The target is translation initiation factor eIF-2B subunit gamma-like, from Amniota.

Target sequence: MKEGLCFRVSTLGLYIEANKQVSKLLPDLCPEEPLVHSSAQIVSKHLVGVDCLIGPDTQVGEKSSIKHSVIGSSCVVKDRVTLTNCLLMNSVTVEEGSNIQGSVICNNAVIENGADIKDCLVGNGQRIEAKAKRVNEVIVGNDQLMEI

Starting antibody Fv, each chain numbered sequentially: VH: QVQLQQSDAELVKPGASVKISCKASGYDFTDYSIHWVKQKPEQGLEWIGYIFPDDDWTKYNEKFKGKATLTADKSSSTAYMQLNSLTSEDSAVYFCKMGPYYYWGQGTTLTVSS VL: DIVMTQSQKFMSTSLGNRVSVTCKASQNIRNFLAWFQQKPGQSPKTLIYSATRRHSGVPDRFTGSGSGTDFTLTINNVQSEDLAEYFCQQDYGKPHTFGGGTKLEIK

Predicted structure:
């Protein structure tokens, strides 16, 4: 592997940028296609940008648009979801019609129908209620409070 | 108090078409998909497909392509399912449903009889 | 298509008892499983979604468990109004599919 980008990730912004740098390098190595694991199931492949990473066993439904994003393993992205500049970790569920921008969604989190999330960190196992609008928040449970 | 109010029972002849309505209230009609389900006595439930009312996008179970046509009217908060070329196999109770599992309509009985 | 199997078509119990309704998927569906109750002559009512979460207004004597391929709806302290047919549904894959139903009778 050629010299890669390596830096300490200590904030949400740096973490997102690190994941975006990996995605930007992939077109140079495998041009014209996003890196999608062979076990991933994507219905509307033409809506997934070449600058995306999609992990194993992840499903992406009808009319779901993914750009500038990294998606981990075993995620379920339902129909008519829009993901832009996002990191979804593992086993994340995004229900129909949700719009997520510039955010990190941690393991086992659930984004319910039609949520609109921008510039957030959604902690492990958190459930975001349907139609919620969240901007520039860190959303964690009481037992997940941590120093940043 | 979400409510899905479906049209009355229908008795129709083979070969005809029918249009079943589903009027939604108690929520923003454009926020959720409307799903349609067929139930025959003693034969269980079959998913027909769904529509997103905000842009009329549809997805069908392959079994019902050509049989069912889903539409929606945002101004009346009403979803419709048209069934074409009716046969006795289309006799069933048909439900509309808000989203994949949230709330059910009361059902519309369709009887196809000579 | 993902096949959902409810192997028990009929179950009988007495008031106050605990009863379990089972549902098996033909492949891993994670937790994308809902349970519905349909009383005679009525529309279905949603009891459980995401395998384990109670829908609004559902008494806590209804609980869902399981993941992957094997799922259970448990009714504790069965009441007379629990006389109904119970269906599972998966929404992991399309088409969405239902179990064949389990009719609960009170003897």
């Amino acid at each position: 592997m050629k010299e890669g980008l390596c830096f300490r990730v200590s904030t949400l912004g740096l973490y997102i940028e690190a994941n975006k740098q990996v995605s930007k390098l992939l077109p140079d190595l495998c041009p014209e296609e996003p890196l999608v694991h062979s076990s991933a199931q994507i219905v509307s492949k033409h809506l997934v940008g070449v600058d995306c990473l999609i992990g194993p066993d992840t499903q992406v439904g009808e009319k779901s648009s993914i750009k500038h994003s990294v998606i981990g393993s075993s995620c379920v992205v339902k129909d008519r979801v829009t993901l832009t500049n996002c990191l979804l970790m593992n086993s994340v569920t995004v229900e129909e019609g949700s719009n997520i921008q510039g955010s990190v969604i941690c393991n086992n989190a659930v984004i319910e129908n039609g949520a609109d999330i921008k510039d957030c960190l959604v902690g492990n196992g958190q459930r975001i209620e349907a139609k919620a609008k969240r901007v520039n928040e860190v959303i964690v449970g009481n037992d997940q409070l941590m120093e940043i | 108090q979400v409510q899905l109010q479906q049209s009355d029972a229908e008795l129709v002849k083979p070969g005809a078409s029918v249009k079943i309505s589903c009027k939604a209230s108690g929520y923003d009609f454009t926020d959720y998909s409307i799903h349609w389900v067929k139930q025959k006595p003693e034969q269980g439930l079959e998913w027909i497909g769904y529509i997103f009312p905000d842009d009329d996008w549809t997805k069908y179970n392959e079994k019902f392509k050509g049989k069912a046509t889903l539409t929606a009217d945002k101004s009346s908060s009403t979803a419709y399912m048209q069934l074409n070329s009716l046969t006795s196999e289309d006799s069933a109770v048909y439900f509309c449903k808000m989203g994949p599992y949230y709330y059910w309509g009361q059902g519309t009985t369709l009887t196809v009889s000579s | 298509d993902i096949v959902m199997t409810q192997s028990q078509k009929f179950m009988s119990t007495s008031l106050g008892n605990r009863v379990s309704v089972t549902c098996k998927a033909s492949q891993n569906i994670r937790n994308f499983l809902a349970w519905f109750q349909q009383k005679p002559g009525q529309s279905p009512k949603t009891l459980i979604y995401s395998a384990t979460r109670r829908h609004s207004g559902v008494p806590d004597r209804f609980t869902g468990s399981g993941s992957g391929t094997d799922f259970t709806l448990t009714i504790n302290n069965v009441q007379s109004e629990d006389l109904a047919e119970y269906f599972c549904q998966q929404d992991y894959g399309k088409p969405h599919t239902f179990g064949g139903g389990t009719k609960l009778e009170i003897k």

Every structure and binding effect we discuss is computed; none is measured.

## Step 1: H:F52W and L:F32Q

We begin with H:F52W in the heavy chain and L:F32Q in the light chain; target residues carry no prefix. H:Phe52 rests against Asp79, Arg80 and Glu96, and L:Phe32 against Val76, Lys78 and Thr93.

The variant is predicted to bind more strongly than the start and becomes the parent, the design we build on. H:Trp52 holds Arg80 and Glu96, while L:Gln32 keeps Val76 and hydrogen-bonds to Lys78. A polar side chain may suit that charged neighborhood, though we cannot separate the two mutations.

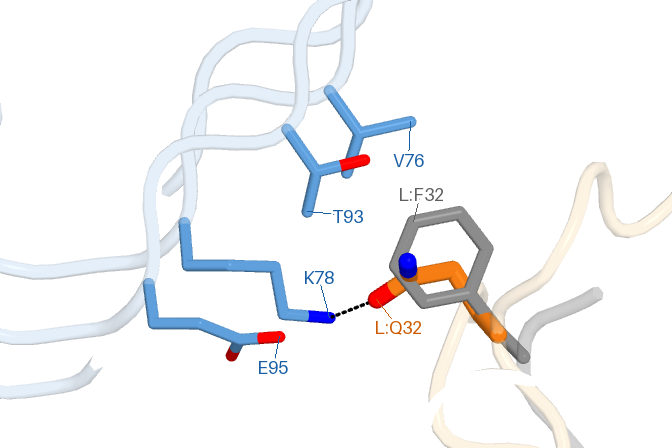
L:F32Q beside Val76, Lys78 and Thr93, with the old side chain gray, the new one orange and target residues blue. In every panel, a dashed line is a polar contact in that particular model; the discussion ignores those that don't recur across predictions.

## Step 2: H:Y32F, L:N31R and L:Y92L

H:Tyr32 touches Asn113, L:Asn31 grazes Thr93 and Val110, and L:Tyr92 contacts Gln59 and Val76.

For predicted binding, the trio is beneficial, and we carry it forward. H:Phe32 reaches Ala130 and Lys131 as well as Asn113, L:Arg31 hydrogen-bonds to the backbone of Ser91 and Asn108, and L:Leu92 preserves the packing. Broader ring contact and arginine's reach may both contribute.

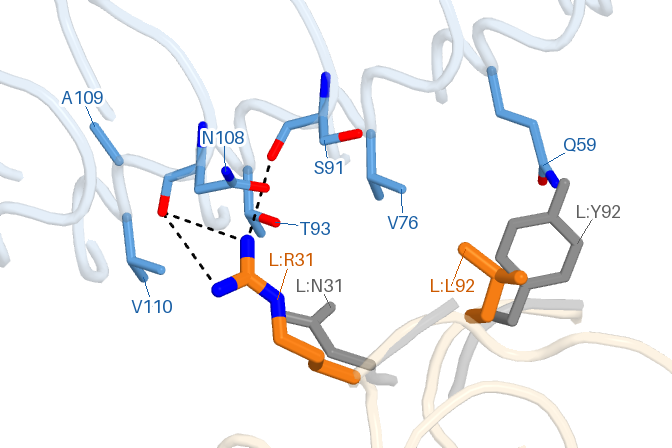
L:Y92L and L:N31R with Gln59, Val76, Ser91 and Asn108.

## Step 3: H:D54H and L:R31S

H:Asp54 forms a salt bridge with Arg80, and L:Arg31 makes the backbone bonds we just met.

Modelled binding strength shrinks, so the parent stays. Neither replacement keeps a steady contact, probably because histidine lacks the negative charge and serine the length.

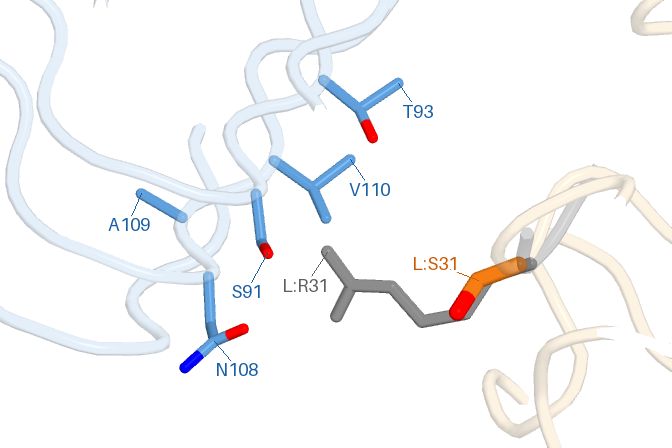
L:R31S near Ser91, Thr93 and Asn108.

## Step 4: H:F32Y, H:W52L and L:R30Y

H:Phe32 lies against Asn113, Ala130 and Lys131, and H:Trp52 against Arg80, Glu96 and Gly97. L:Arg30 touches Val76 and bonds to the Asp57 backbone.

This variant is predicted to bind far less strongly than the parent, and we drop it. It cannot be placed reliably on the target, so contacts offer no explanation. Losing tryptophan's broad ring is one suspect.

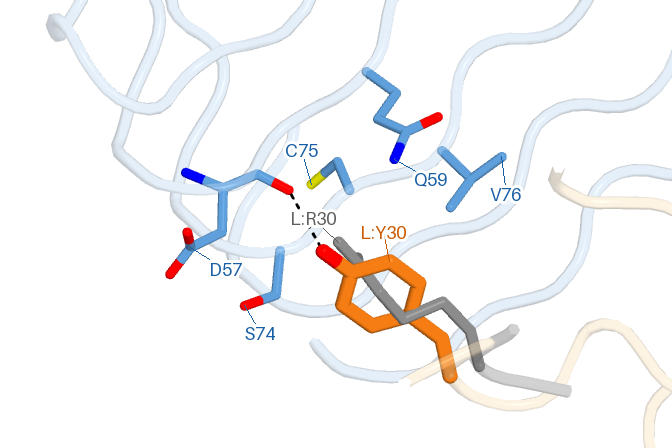
L:R30Y near Asp57, Gln59 and Val76.

## Step 5: H:Y102F and L:R30I

H:Tyr102 leans on Asn113 and hydrogen-bonds to it, while L:Arg30 spans Val76 and the Asp57 backbone.

For computed binding, the pair is detrimental and is set aside. H:Phe102 and L:Ile30 retain the packing but lose the hydrogen bonds, suggesting that a polar tip matters at one or both positions.

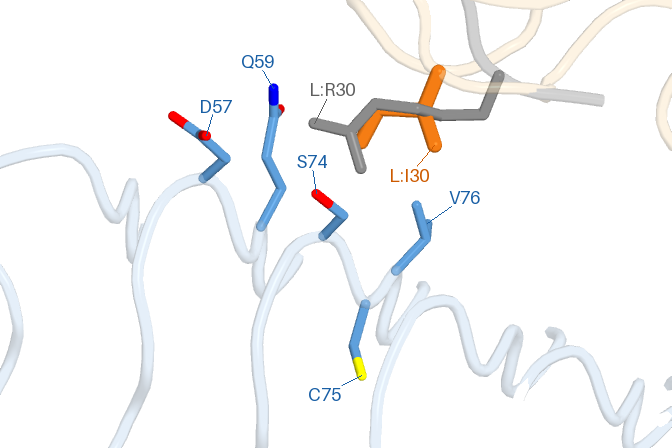
L:R30I near Asp57 and Val76.

## Step 6: H:Y102S and L:Y49F

Now take H:Tyr102, on Asn113, together with the framework residue L:Tyr49, which hydrogen-bonds to Glu112 and Arg127.

Expected binding strength falls, and we keep the parent. H:Ser102 makes no lasting contact, and L:Phe49 still touches Glu112 but has no hydroxyl to bond with. Either loss could account for the decline.

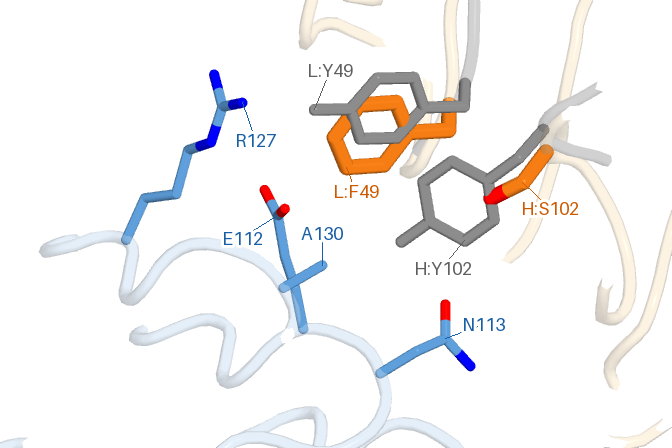
L:Y49F and H:Y102S with Glu112, Asn113 and Arg127.

## Step 7: H:S33T, H:W57D and L:R30Y

H:Ser33 hydrogen-bonds to Glu96, and H:Trp57 covers Glu62, Lys63 and Arg80. L:Arg30 still meets Asp57 and Val76.

The variant is predicted to bind more strongly than the parent and replaces it. H:Thr33 only brushes Glu96, but H:Asp57 takes over the Lys63 salt bridge from H:Asp55. L:Tyr30 keeps the backbone bond, adds a hydrogen bond to Gln59 and lies across Gln59, Ser74 and Val76. Charge pairing and the added packing plausibly help. Notice that L:R30Y also appears in step 4: a group's outcome need not describe each member.

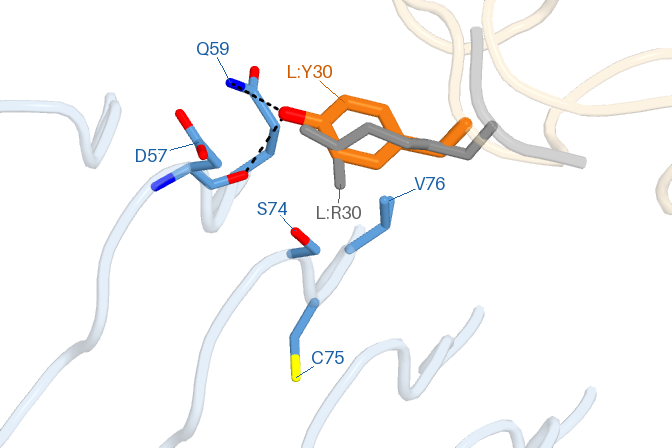
L:R30Y with Asp57, Gln59, Ser74 and Val76.

## Step 8: H:W52G and L:D91E

H:Trp52 sits against Arg80 and Glu96. L:Asp91 holds Lys78 by a salt bridge and a backbone hydrogen bond, close to the like-charged Glu95.

For predicted binding, these mutations are severely detrimental, and the parent stands. No dependable complex emerges, so we can only speculate: glycine removes the ring, and the longer glutamate may fit Lys78 poorly.

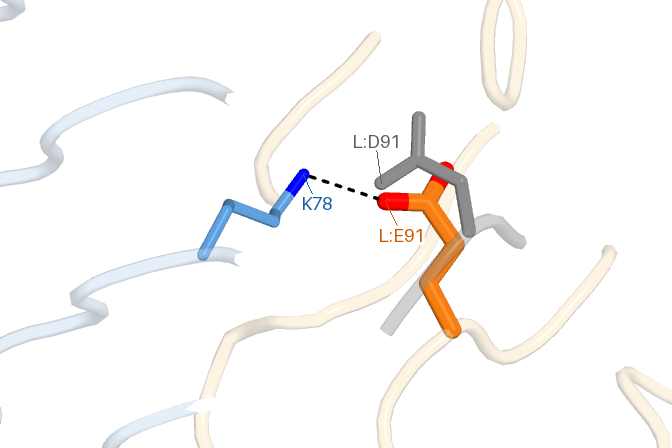
L:D91E beside Lys78.

## Step 9: H:W52Y and L:D91Y

What about tyrosine at both positions, one facing Arg80 and Glu96, the other Lys78?

Computed binding strength shrinks sharply, and neither is kept. Again we have no trustworthy arrangement to inspect. Replacing the acid beside Lys78 with a bulky neutral ring may be costly, as may the smaller ring at H:52.

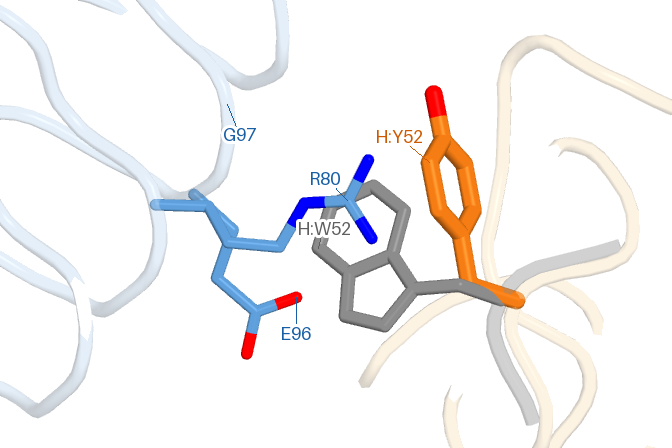
H:W52Y laid onto the parent's pose, near Arg80, Glu96 and Gly97.

## Step 10: H:Y50N and H:D55A

H:Tyr50 hydrogen-bonds to Asp79, and H:Asp55 pairs with Arg80.

The variant is predicted to bind about as strongly as the parent, which we retain. Both contacts disappear, but H:Asp57 gains a salt bridge to Arg80. Neighboring acids may be able to cover for one another.

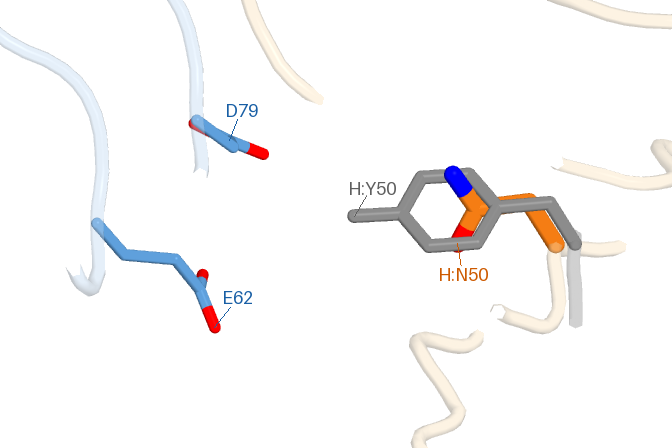
H:Y50N near Glu62 and Asp79.

## Step 11: H:F32Y, L:Y49G and L:L92T

H:Phe32 contacts Asn113, Ala130 and Lys131; L:Tyr49 bonds to Glu112 and Arg127; L:Leu92 touches Val76.

For modelled binding, this set is highly detrimental, and we discard it. H:Tyr32 loses Ala130, L:Gly49 has no steady partner, and L:Thr92 merely grazes Gln59. L:Tyr30 also lets go of Gln59. The cost probably accumulates across several patches.

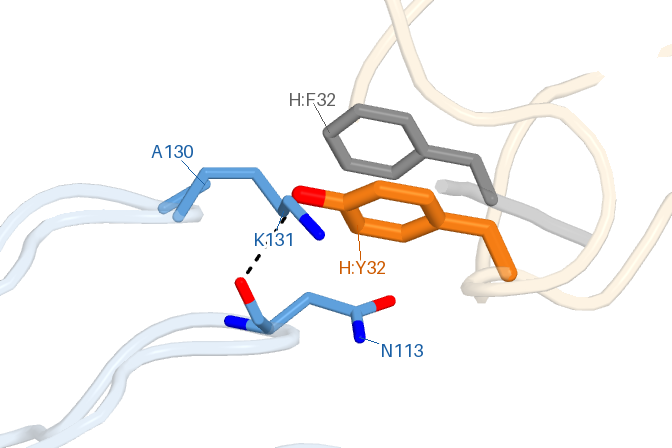
H:F32Y with Asn113, Ala130 and Lys131.

## Step 12: H:D55Q, L:Y30R and L:R31N

H:Asp55 pairs with Arg80. L:Tyr30 meets Asp57, Gln59, Ser74 and Val76, while L:Arg31 bonds to Ser91, Thr93 and Asn108.

Predicted binding strength drops steeply, leaving the parent in place. H:Gln55 scarcely reaches Arg80, L:Arg30 gives up Gln59 and Ser74, and L:Asn31 keeps only Thr93. Since step 10 tolerates losing H:Asp55, the light-chain reversions are the likelier cause.

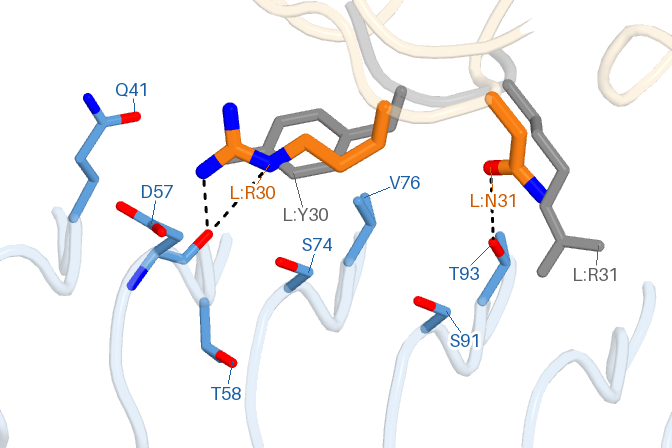
L:Y30R and L:R31N with Asp57, Val76, Ser91 and Thr93.

## Step 13: H:F32Y and L:Q32F

Both mutations restore starting residues. H:Phe32 touches Asn113, Ala130 and Lys131, and L:Gln32 contacts Val76 and now hydrogen-bonds to Glu95.

The variant is expected to bind far less strongly than the parent and goes no further. Its placement is uncertain. Phenylalanine cannot make glutamine's hydrogen bond, but the starting design accommodates both residues, so the size of the loss remains unexplained.

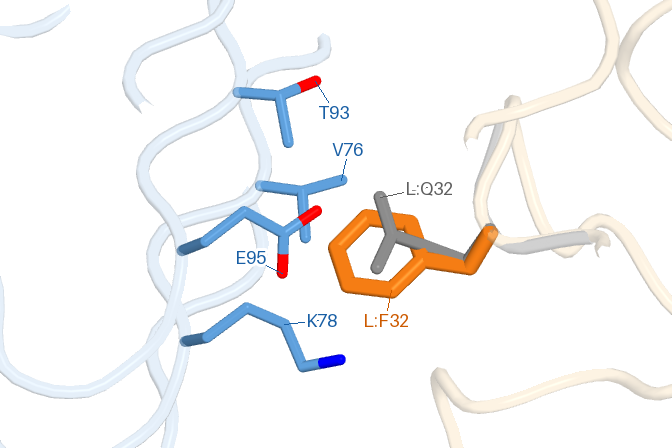
L:Q32F laid onto the parent's pose, near Val76, Lys78 and Glu95.

## Step 14: L:R31Y, L:S50G and L:L92V

L:Arg31 bonds to Ser91, Thr93 and Asn108, L:Ser50 skims Glu95 and Val110, and L:Leu92 rests on Val76.

For predicted binding, the combination is detrimental, so the parent remains. L:Tyr31 only brushes Asn108, L:Gly50 makes no stable contact, and L:Val92 hardly reaches Gln59 and Val76. Losing arginine's bonds and leucine's reach are both plausible causes.

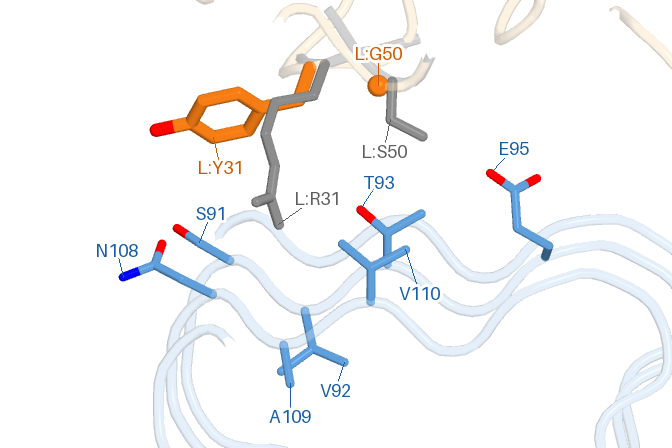
L:R31Y and L:S50G with Ser91, Thr93, Glu95, Asn108 and Val110.

## What this target wants

The best design comes from step 7 and is predicted to bind far more strongly than the start. It carries H:Y32F, H:S33T, H:F52W, H:W57D, L:R30Y, L:N31R, L:F32Q and L:Y92L.

Its sequence: VH: QVQLQQSDAELVKPGASVKISCKASGYDFTDFTIHWVKQKPEQGLEWIGYIWPDDDDTKYNEKFKGKATLTADKSSSTAYMQLNSLTSEDSAVYFCKMGPYYYWGQGTTLTVSS VL: DIVMTQSQKFMSTSLGNRVSVTCKASQNIYRQLAWFQQKPGQSPKTLIYSATRRHSGVPDRFTGSGSGTDFTLTINNVQSEDLAEYFCQQDLGKPHTFGGGTKLEIK

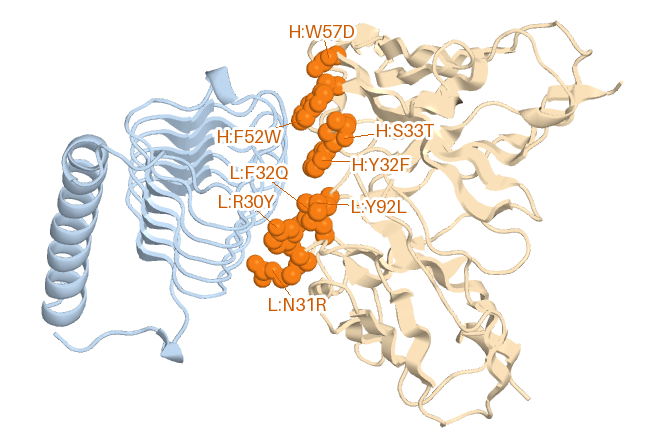
The final complex, with the target pale blue, the binder pale orange and side chains that differ from the start as orange spheres.

So what do we take away, remembering that mutations always come in groups here? On these target loops, the predictions favor matched charges: H:Asp54 at Arg80, H:Asp57 at Lys63 and L:Asp91 at Lys78. H:Lys59 and L:Lys94 pair with Glu62 and Asp79, though neither is varied.

For packing, they favor large hydrophobic side chains: H:Trp52 against Arg80 and Glu96, H:Phe32 across Asn113, Ala130 and Lys131, and L:Leu92 on Val76. Elsewhere they favor side chains that combine reach with a hydrogen-bonding tip, namely tyrosine at L:30, L:49 and H:102, arginine at L:31 and glutamine at L:32.

H:Tyr50 and H:Asp55 look negotiable. The predictions argue against shrinking H:Trp52 or L:Leu92, replacing L:Asp91, returning tyrosine to H:32, or stripping the polar tips that bond to the target's loops.